Reshaping a nanobody's contacts with an acidic protein surface

The target is an integron-associated effector binding protein domain-containing protein from Bacillota, and the sequence shown may be one domain of it. The binder is a nanobody, a single antibody domain that meets its target mostly through three loops, CDR1, CDR2 and CDR3. Both chains are numbered sequentially from their first residue, so binder numbers may differ from standard antibody schemes.

Target sequence: MQTIIIVLDPGELVNPDLDLRYCVPDRIAELTNDSIRDNGYDYIDTEEHKPGPLMGIWLETEDAGENWPAVLNILQMEKFRGNDLSKSAKIYISDHEADDIENCVLVYPQ

Starting nanobody sequence: QVQLVETGGGLVQPGGSLRLSCTASGFTVSKHSMTWYRQAPGKQRELVAVITGKLGITNYTDSVRGRFTISRDNTKNMVYLQMNSLKPEDTAVYYCNVIRFGSWGQGTQVTVSS

Backbone model:
């Protein structure tokens, strides 16, 4: 399985709601008929982001390079808890199971 | 296979101390946020402490702040909860959890009683 990670910065959201960690992957799985599935969430702490940690939403799929544009499209077409997530989200992918963004490639924003 | 095993619970008098240990296998502790939760009889499981993966930033629920310390040993792939100044209200089963995989151990009982 390959990896897609949606990285959210709570400071960039109009409504930083912890339910995003559940409703975002659930909706993506629903719209892709489980071809892109929930693979957990975690905090991401980096030296670059300082008031607090980022939120990482892990997704699993058979081909991350082929499927990550569908994720972006969903974030662009729908609001989640009142947020337009495409305004500030980052998307990382890997061709293997990856536990952190350092082993992934940033694909959005370009 | 992700596994978490808690040890170190026991019976202690108020004001005493215990150190809980969580042995993790199937993943690298320093890459993931680790948490301690507790559940008293008839109550919901509540968050106690968290340590983030990369930088090891810690946070605590208000009722334990200043008394409990979460820490880890990355070479042993272990997480700890040092519990000082224990109160009867701390009596619970304590669980280690890795947020990313939603995995729990079976827990370790802490009983604070005179």
């Amino acid at each position: 399985m390959q990896t897609i990670i949606i990285v959210l910065d709570p400071g960039e959201l109009v409504n930083p709601d912890l339910d995003l960690r559940y409703c975002v992957p659930d909706r993506i799985a629903e719209l892709t008929n489980d071809s892109i599935r929930d693979n957990g969430y975690d905090y991401i702490d980096t030296e670059e982001h300082k008031p607090g940690p980022l939120m990482g939403i892990w997704l699993e799929t058979e081909d991350a390079g082929e499927n990550w544009p569908a994720v972006l499209n969903i974030l662009q077409m729908e609001k989640f808890r009142g947020n337009d997530l495409s305004k500030s989200a980052k998307i990382y992918i890997s061709d293997h199971e990856a536990d952190d963004i350092e082993n992934c490639v940033l694909v959005y924003p370009q | 296979q992700v596994q978490l095993v808690e040890t170190g619970g026991g019976l202690v008098q108020p004001g005493g101390s215990l150190r809980l240990s969580c042995t993790a296998s199937g993943f690298t502790v320093s890459k993931h946020s680790m948490t301690w939760y507790r559940q008293a009889p008839g109550k919901q499981r509540e968050l106690v402490a968290v340590i983030t993966g990369k930088l090891g930033i810690t946070n605590y629920t208000d009722s334990v702040r200043g008394r409990f310390t979460i820490s880890r040993d990355n070479t042993k792939n272990m997480v700890y909860l040092q519990m000082n100044s224990l109160k009867p209200e701390d009596t619970a089963v304590y669980y280690c959890n890795v947020i990313r995989f939603g995995s729990w151990g079976q827990g370790t009982q802490v009983t604070v009683s005179s």

Every structure and every binding effect described here comes from computation; none was measured in a laboratory.

In the starting model, the nanobody sits against a strand of the target running from Asn39 to Ile44, and against nearby loops rich in acidic residues. CDR1 supplies Lys31, which forms a salt bridge with the target's Asp100, and His32, which rests on the target's Asp99. Ser33 hydrogen-bonds to the target's Asp42 through both its backbone and its side chain. In CDR2, Thr52 hydrogen-bonds to the target's Asp45, Lys54 forms a salt bridge with Glu102, and Leu55 lies over Asp45, Thr46 and Glu47. In CDR3, Ile99 covers the target's Tyr41 and Tyr43. Beside it, Arg100 reaches the backbone of Asn39, pairs backbone to backbone with Tyr41, lies against Trp58 and forms a salt bridge with Asp99. This design is the first baseline. Each candidate below carries two substitutions and is compared with the baseline of the moment.

The first candidate combines G53D in CDR2 with I99P in CDR3. Gly53 makes only marginal contact with the target's Asp45, while Ile99 covers Tyr41 and Tyr43. What the G53D, I99P variant is predicted to do to binding, relative to the baseline, is reduce it by a large margin. The baseline stays. The model finds no reliable placement for this variant, so its new contacts can't be read. One plausible factor is that Asp53 brings a negative charge close to the target's own Asp45, but the pair doesn't show which substitution does the harm.

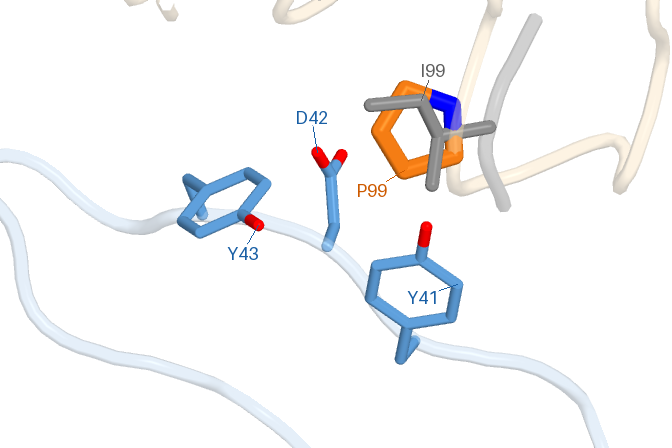
I99P in the binder, with the old side chain in gray, the new one in orange and the target's Tyr41, Asp42 and Tyr43 in blue. Here and below, any dashes link polar atoms that lie close in one sampled model; the text goes by what most predictions agree on, which may be fewer bonds.

The next candidate pairs S33N in CDR1 with L55Q in CDR2. Ser33 holds the target's Asp42 through backbone and side chain, and Leu55 combines a backbone hydrogen bond to Asp45 with contact across Asp45, Thr46 and Glu47. In silico, the S33N, L55Q variant's predicted affinity declines sharply relative to the baseline, which is kept. Again no trustworthy arrangement emerges. Glutamine is more polar than leucine and probably gives up some of the greasy contact at position 55, though the share due to Asn33 remains unknown.

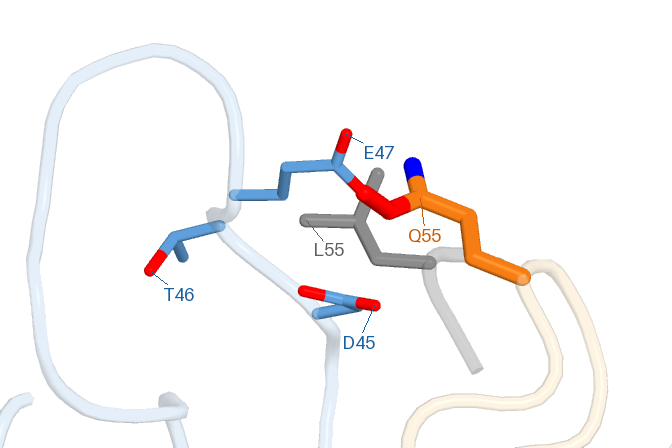
L55Q in the binder's CDR2, beside the target's Asp45, Thr46 and Glu47.

S33R now comes together with G56P. Ser33 has the two kinds of hydrogen bond to the target's Asp42 already described, and Gly56, in CDR2, only grazes Asp45. Against the baseline, S33R with G56P is predicted to leave a poorer binder, by a plain margin, and neither substitution is kept. Arg33 retains the backbone hydrogen bond to Asp42, covers the target's Tyr43 and gains a salt bridge with Asp45. Pro56 has no lasting contact, and the backbone hydrogen bonds from Lys54 and Leu55 to Asp45 disappear. The added charge pairing apparently doesn't repay those losses; proline's stiffness may contribute to them.

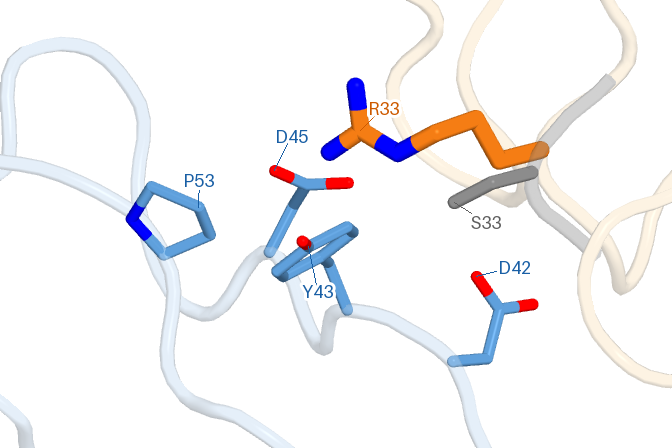
S33R in the binder's CDR1, with the target's Asp42, Tyr43, Asp45 and Pro53.

Two CDR3 neighbors change in the next candidate: I99M and R100H. Ile99 covers the target's Tyr41 and Tyr43. Arg100 is the busiest residue of the loop, with its hydrogen bond to the backbone of Asn39, its backbone pairing with Tyr41, its contact with Gly40, Tyr41 and Trp58, and its salt bridge with Asp99. What the I99M, R100H variant is predicted to do to binding, relative to the baseline, is reduce it greatly. The baseline is unchanged, and the variant has no dependable pose. Histidine is shorter than arginine and mostly uncharged at neutral pH, so a weakened pairing with Asp99 is a reasonable suspicion, with Met99's part unresolved.

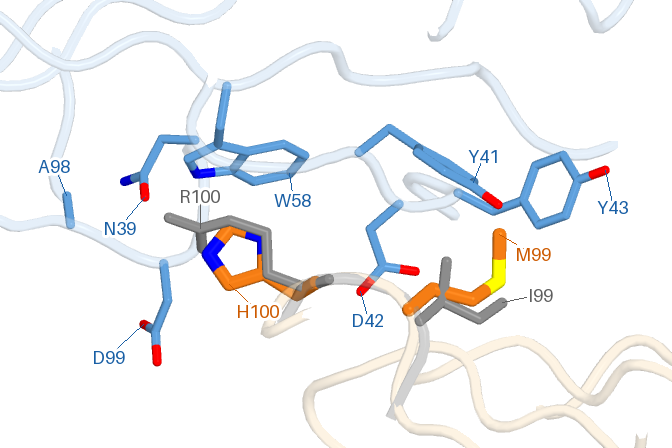
I99M and R100H in the binder's CDR3, facing the target's Asn39, Tyr41, Asp42, Tyr43, Trp58, Ala98 and Asp99.

In CDR2, K54Y joins G56R. Lys54 makes a backbone hydrogen bond to the target's Asp45 and a salt bridge with Glu102; Gly56 has slight contact with Asp45. In silico, the K54Y, G56R variant's predicted affinity declines relative to the baseline, plainly but not drastically, and the baseline stays. Tyr54 preserves the backbone hydrogen bond but not the salt bridge, since its side chain is neutral. Arg56 touches Asp45 no more than glycine did. The lost charge pairing with Glu102 is the likeliest explanation the contacts offer.

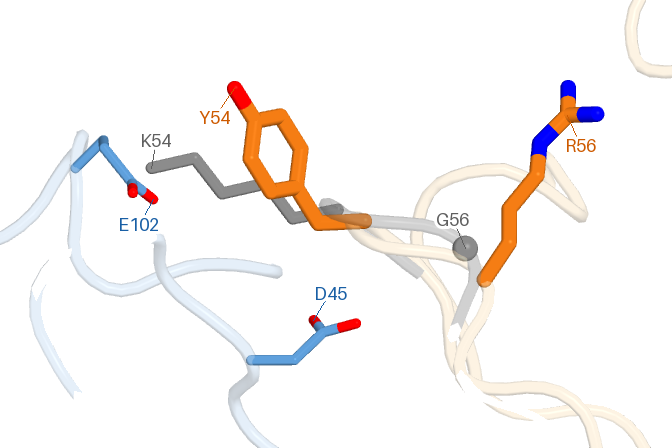
K54Y and G56R in the binder's CDR2, near the target's Asp45 and Glu102.

T52I and I99L come next. Thr52 hydrogen-bonds to the target's Asp45, and Ile99 covers Tyr41 and Tyr43. Against the baseline, T52I with I99L is predicted to leave a poorer binder, again by a plain margin, so neither is adopted. Leu99 meets the same two tyrosines as isoleucine. Ile52 instead rests on the target's Tyr43 and Pro53, and its hydrocarbon side chain can't hydrogen-bond to Asp45. That lost polar contact may account for the decline, although a subtler cost at position 99 can't be excluded.

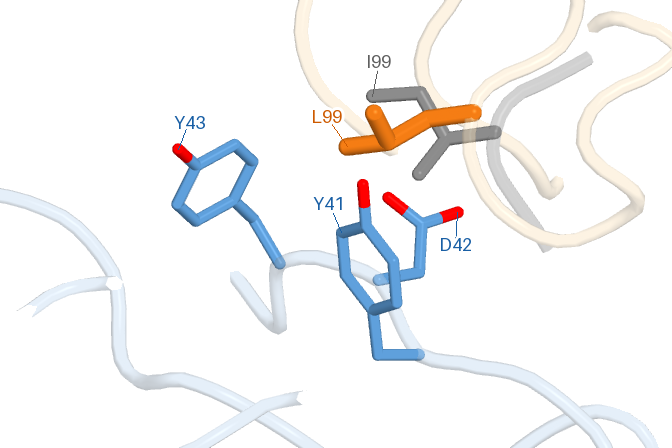
I99L in the binder's CDR3, alongside the target's Tyr41, Asp42 and Tyr43.

The following candidate brings R100H back with a different partner, G53R. Gly53 has marginal contact with the target's Asp45, while Arg100 still has its full set of contacts, including the salt bridge with Asp99. What the G53R, R100H variant is predicted to do to binding, relative to the baseline, is reduce it by a wide margin. The baseline stands, and no credible pose is available to inspect. R100H has now appeared in two strongly weakened pairs, which fits a need for arginine's full charge near Asp99 but doesn't prove it, because Arg53 may do damage of its own.

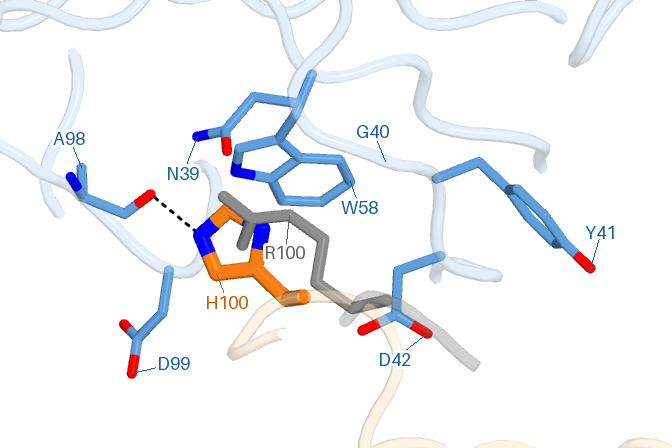
R100H in the binder's CDR3, with the target's Asn39, Gly40, Tyr41, Asp42, Trp58, Ala98 and Asp99.

G56A and I57T alter adjacent CDR2 residues, each of which only skims the target's Asp45. In silico, the G56A, I57T variant's predicted affinity improves over the baseline by a plain margin. Both substitutions are carried forward, and this design becomes the new baseline. The contacts barely explain the gain: Ala56 and Thr57 still only skim Asp45. Threonine is more polar than isoleucine, which may suit a position with little greasy contact, but the pair leaves the credit shared.

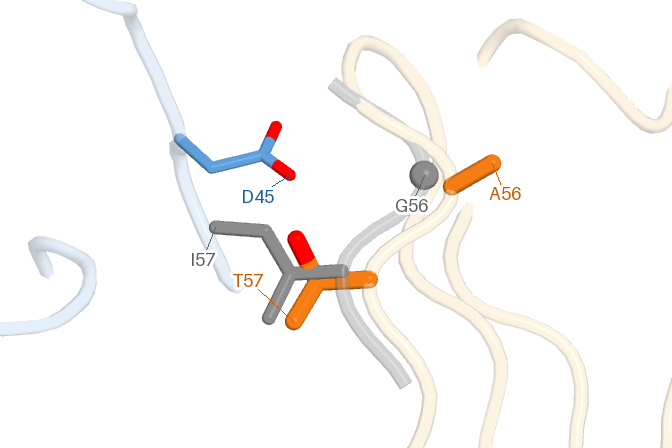
G56A and I57T in the binder's CDR2, close to the target's Asp45.

From this baseline, T52N is combined with R100D. Thr52 hydrogen-bonds to the target's Asp45. Arg100 bonds to the backbone of Asn39, pairs with Tyr41 backbone to backbone, lies against Gly40 and Trp58, and forms the salt bridge with Asp99. Against the baseline, T52N with R100D is predicted to leave a much poorer binder. The baseline remains in place, and the variant's pose is too uncertain to interpret. R100D swaps a positive charge for a negative one next to the target's Asp99, so repulsion is a likely contributor; the effect of Asn52 is hidden behind it.

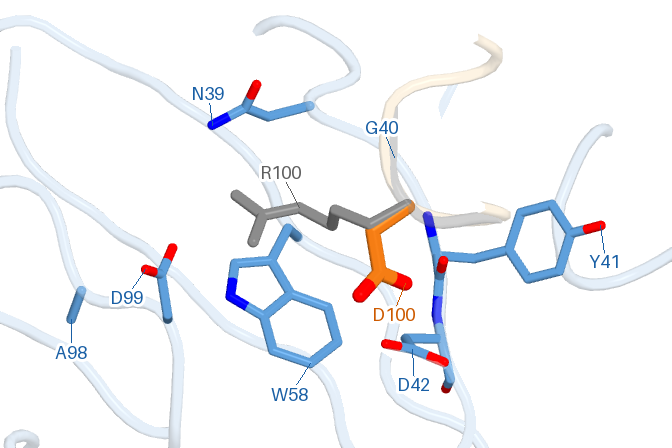
R100D laid onto the earlier design's pose, near the target's Asn39, Gly40, Tyr41, Asp42, Trp58, Ala98 and Asp99.

H32S and I99V touch two loops at once. His32 rests on the target's Asp99, and Ile99 on Tyr41 and Tyr43. What the H32S, I99V variant is predicted to do to binding, relative to the baseline, is reduce it severely, and the baseline is retained. Ser32 has only faint contact with Asp42, and Val99 meets Tyr41 and Asp42 but no longer Tyr43. Elsewhere, Leu55 loses its backbone hydrogen bond to Asp45, and Arg100 its backbone pairing with Tyr41. Both new side chains are smaller than the ones they replace, which probably leaves the surface less well covered.

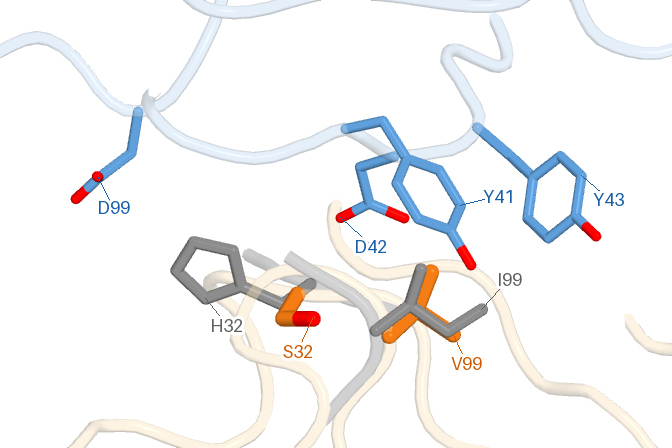
H32S and I99V in the binder, with the target's Tyr41, Asp42, Tyr43 and Asp99.

T52I returns, this time with I99K. Thr52 supplies its hydrogen bond to the target's Asp45, and Ile99 covers Tyr41 and Tyr43. In silico, the T52I, I99K variant's predicted affinity declines relative to the baseline by a plain margin, and neither substitution is kept. Lys99 still lies against both tyrosines, while Ile52 meets Tyr43, Asp45 and Pro53 without the hydrogen bond. As in the earlier pair containing T52I, losing that polar contact is a fair inference, but position 99 changes in both cases.

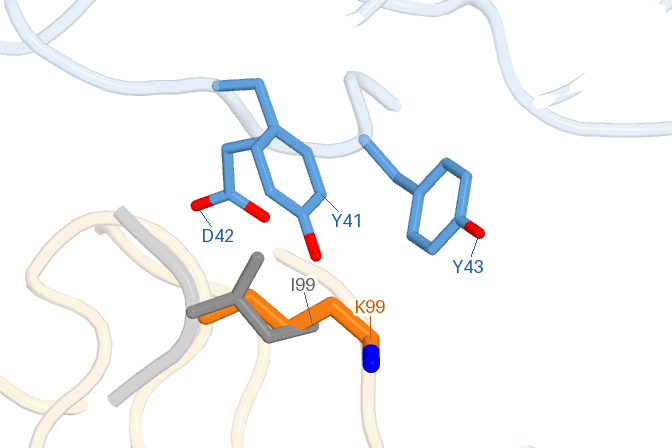
I99K in the binder's CDR3, beside the target's Tyr41, Asp42 and Tyr43.

The next candidate joins S33G to I99P, a substitution seen before beside G53D. Ser33 bonds to the target's Asp42 through backbone and side chain; Ile99 covers Tyr41 and Tyr43. Against the baseline, S33G with I99P is predicted to leave a better binder, by a plain margin. Both are carried forward into a new baseline. Gly33 keeps the backbone hydrogen bond to Asp42, and Pro99 still covers both tyrosines. His32 gains a hydrogen bond to Asp42, while Thr35 and Val50 now reach Tyr43, perhaps because the smaller Gly33 lets the surfaces settle differently. Pro99 is evidently compatible with a favorable prediction in this setting, though its own contribution isn't isolated.

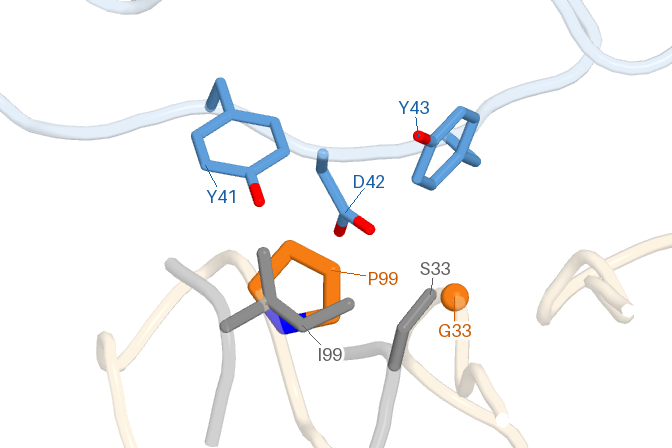
S33G and I99P in the binder, with the target's Tyr41, Asp42 and Tyr43.

The same two positions change again with G33A and P99A. Gly33 makes its backbone hydrogen bond to the target's Asp42, and Pro99 covers Tyr41 and Tyr43. What the G33A, P99A variant is predicted to do to binding, relative to the baseline, is reduce it by a large margin, so the baseline holds. Ala33 keeps the hydrogen bond and adds contact with Tyr43, and Ala99 still meets both tyrosines. Thr57 loses its contact with the target's Pro53. These modest differences don't explain so large a drop.

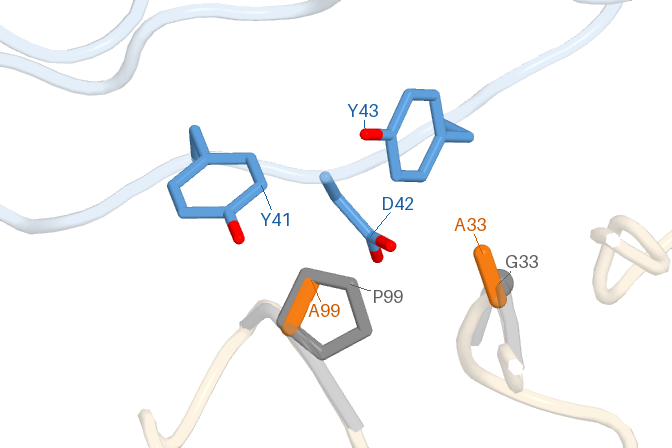
G33A and P99A in the binder, facing the target's Tyr41, Asp42 and Tyr43.

T28G in CDR1 and G102N in CDR3 lie away from the interface, and neither original residue has lasting contact with the target. In silico, the T28G, G102N variant's predicted affinity improves over the baseline by a plain margin. Both substitutions are carried forward, and the baseline moves with them. Gly28 and Asn102 also lack lasting contact with the target, so direct contacts can't explain the gain. An indirect effect on the loops is possible, but nothing here demonstrates one.

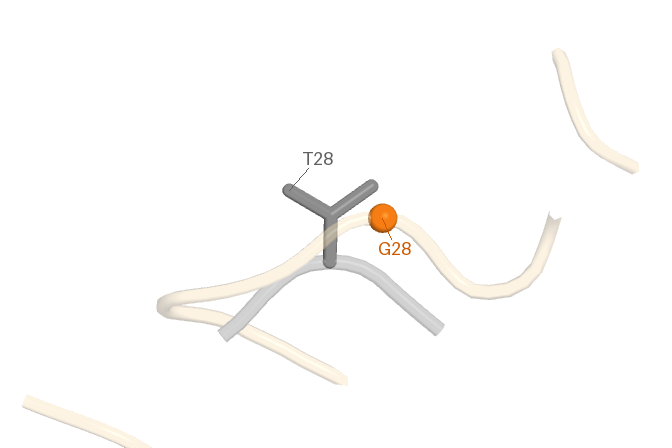
T28G in the binder's CDR1, where no target residue is close enough to be drawn.

V50M is then paired with R100T. Val50 lies against the target's Tyr43. Arg100 bonds to the backbone of Asn39, pairs with Tyr41 backbone to backbone, touches Asp42 and Trp58, and forms its salt bridge with Asp99. Against the baseline, V50M with R100T is predicted to leave a far poorer binder. The baseline is kept, and the model offers no secure pose. Threonine is short and neutral, so it can't replace arginine's charge beside Asp99; whether Met50 adds to the loss is unclear.

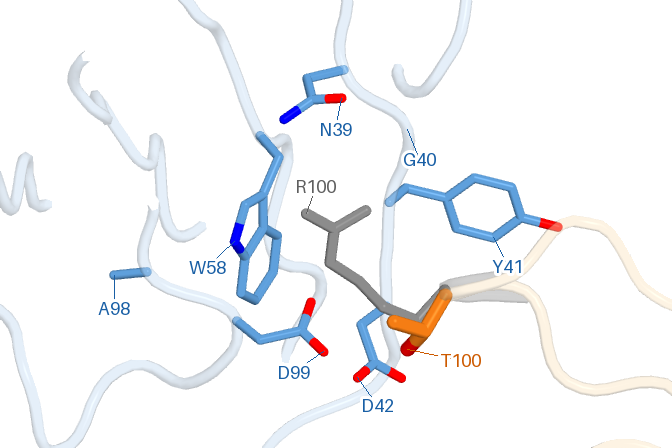
R100T laid onto the earlier design's pose, near the target's Asn39, Gly40, Tyr41, Asp42, Trp58, Ala98 and Asp99.

G33H and K54M come together next. Gly33 makes the backbone hydrogen bond to the target's Asp42, and Lys54 the salt bridge with Glu102. What the G33H, K54M variant is predicted to do to binding, relative to the baseline, is reduce it heavily, and the baseline is unchanged. The pose is unreliable. Methionine carries no charge to pair with Glu102, a likely part of the cost, while the much bulkier His33 may add to it.

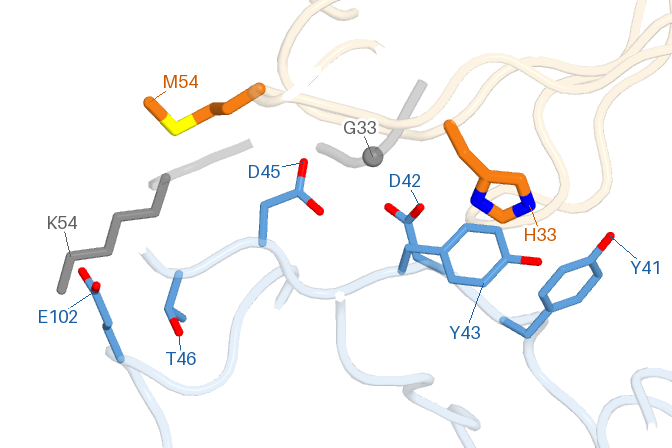
G33H and K54M in the binder, with the target's Tyr41, Asp42, Tyr43, Asp45, Thr46 and Glu102.

G33A reappears with P99I, which restores the original isoleucine at position 99. Gly33 bonds to the target's Asp42 through its backbone, and Pro99 covers Tyr41 and Tyr43. In silico, the G33A, P99I variant's predicted affinity falls far below the baseline's, and the baseline is retained. Ala33 again keeps the hydrogen bond and touches Tyr43, and Ile99 meets both tyrosines. However, Thr35 and Thr52 lose contact with Tyr43, and Tyr37 loses its hydrogen bond to the target's Arg21. The added methyl group of Ala33 may disturb this fit, but position 99 changes too.

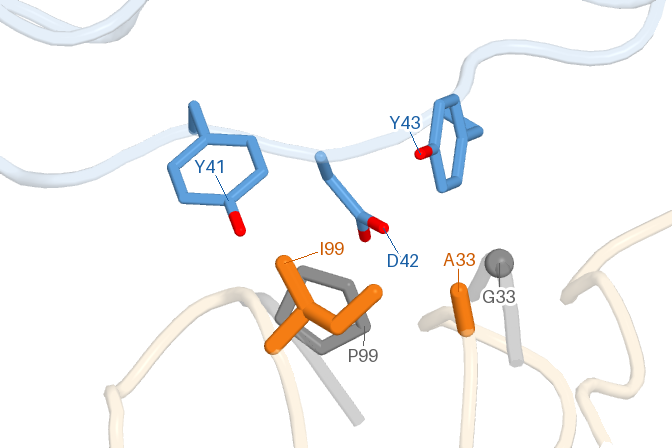
G33A and P99I in the binder, beside the target's Tyr41, Asp42 and Tyr43.

The best design is therefore the last baseline, carrying T28G, S33G, G56A, I57T, I99P and G102N. It is predicted to bind far better than the starting nanobody, with a confident modelled interface.

Final nanobody sequence: QVQLVETGGGLVQPGGSLRLSCTASGFGVSKHGMTWYRQAPGKQRELVAVITGKLATTNYTDSVRGRFTISRDNTKNMVYLQMNSLKPEDTAVYYCNVPRFNSWGQGTQVTVSS

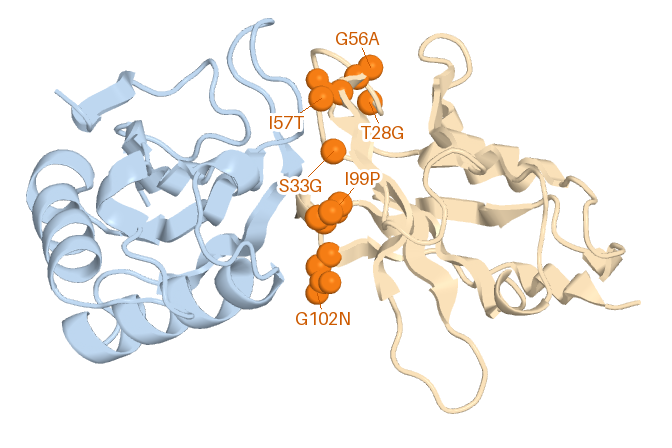
The whole final complex, with the target in pale blue, the binder in pale orange and the side chains that differ from the start as orange spheres.

What this target seems to want is a binder that answers its acidic residues with positive charge and covers its tyrosines closely. The predictions favor arginine at binder position 100, next to the target's Asp99: histidine, aspartate and threonine all appear in strongly weakened pairs. They also favor lysine at 54, opposite Glu102, since both neutral replacements accompany losses. Threonine at 52 is worth keeping for its hydrogen bond to Asp45, and leucine at 55 for its contact there, though the evidence for each comes from paired changes.

At 33, glycine belongs to the best design, and its backbone still reaches Asp42; alanine and histidine fare badly in their pairs. At 99, a compact, nonpolar side chain against Tyr41 and Tyr43 is suitable, with proline favored beside Gly33. Contact alone isn't enough, because several weakened variants also cover those tyrosines. His32 is best left in place, as its only replacement, serine, comes with a large predicted loss. Alanine at 56 and threonine at 57 are favored as a pair, as are glycine at 28 and asparagine at 102, without a clear contact-based reason. The main things to avoid are losing positive charge at 100 or 54, and adding bulk at 33.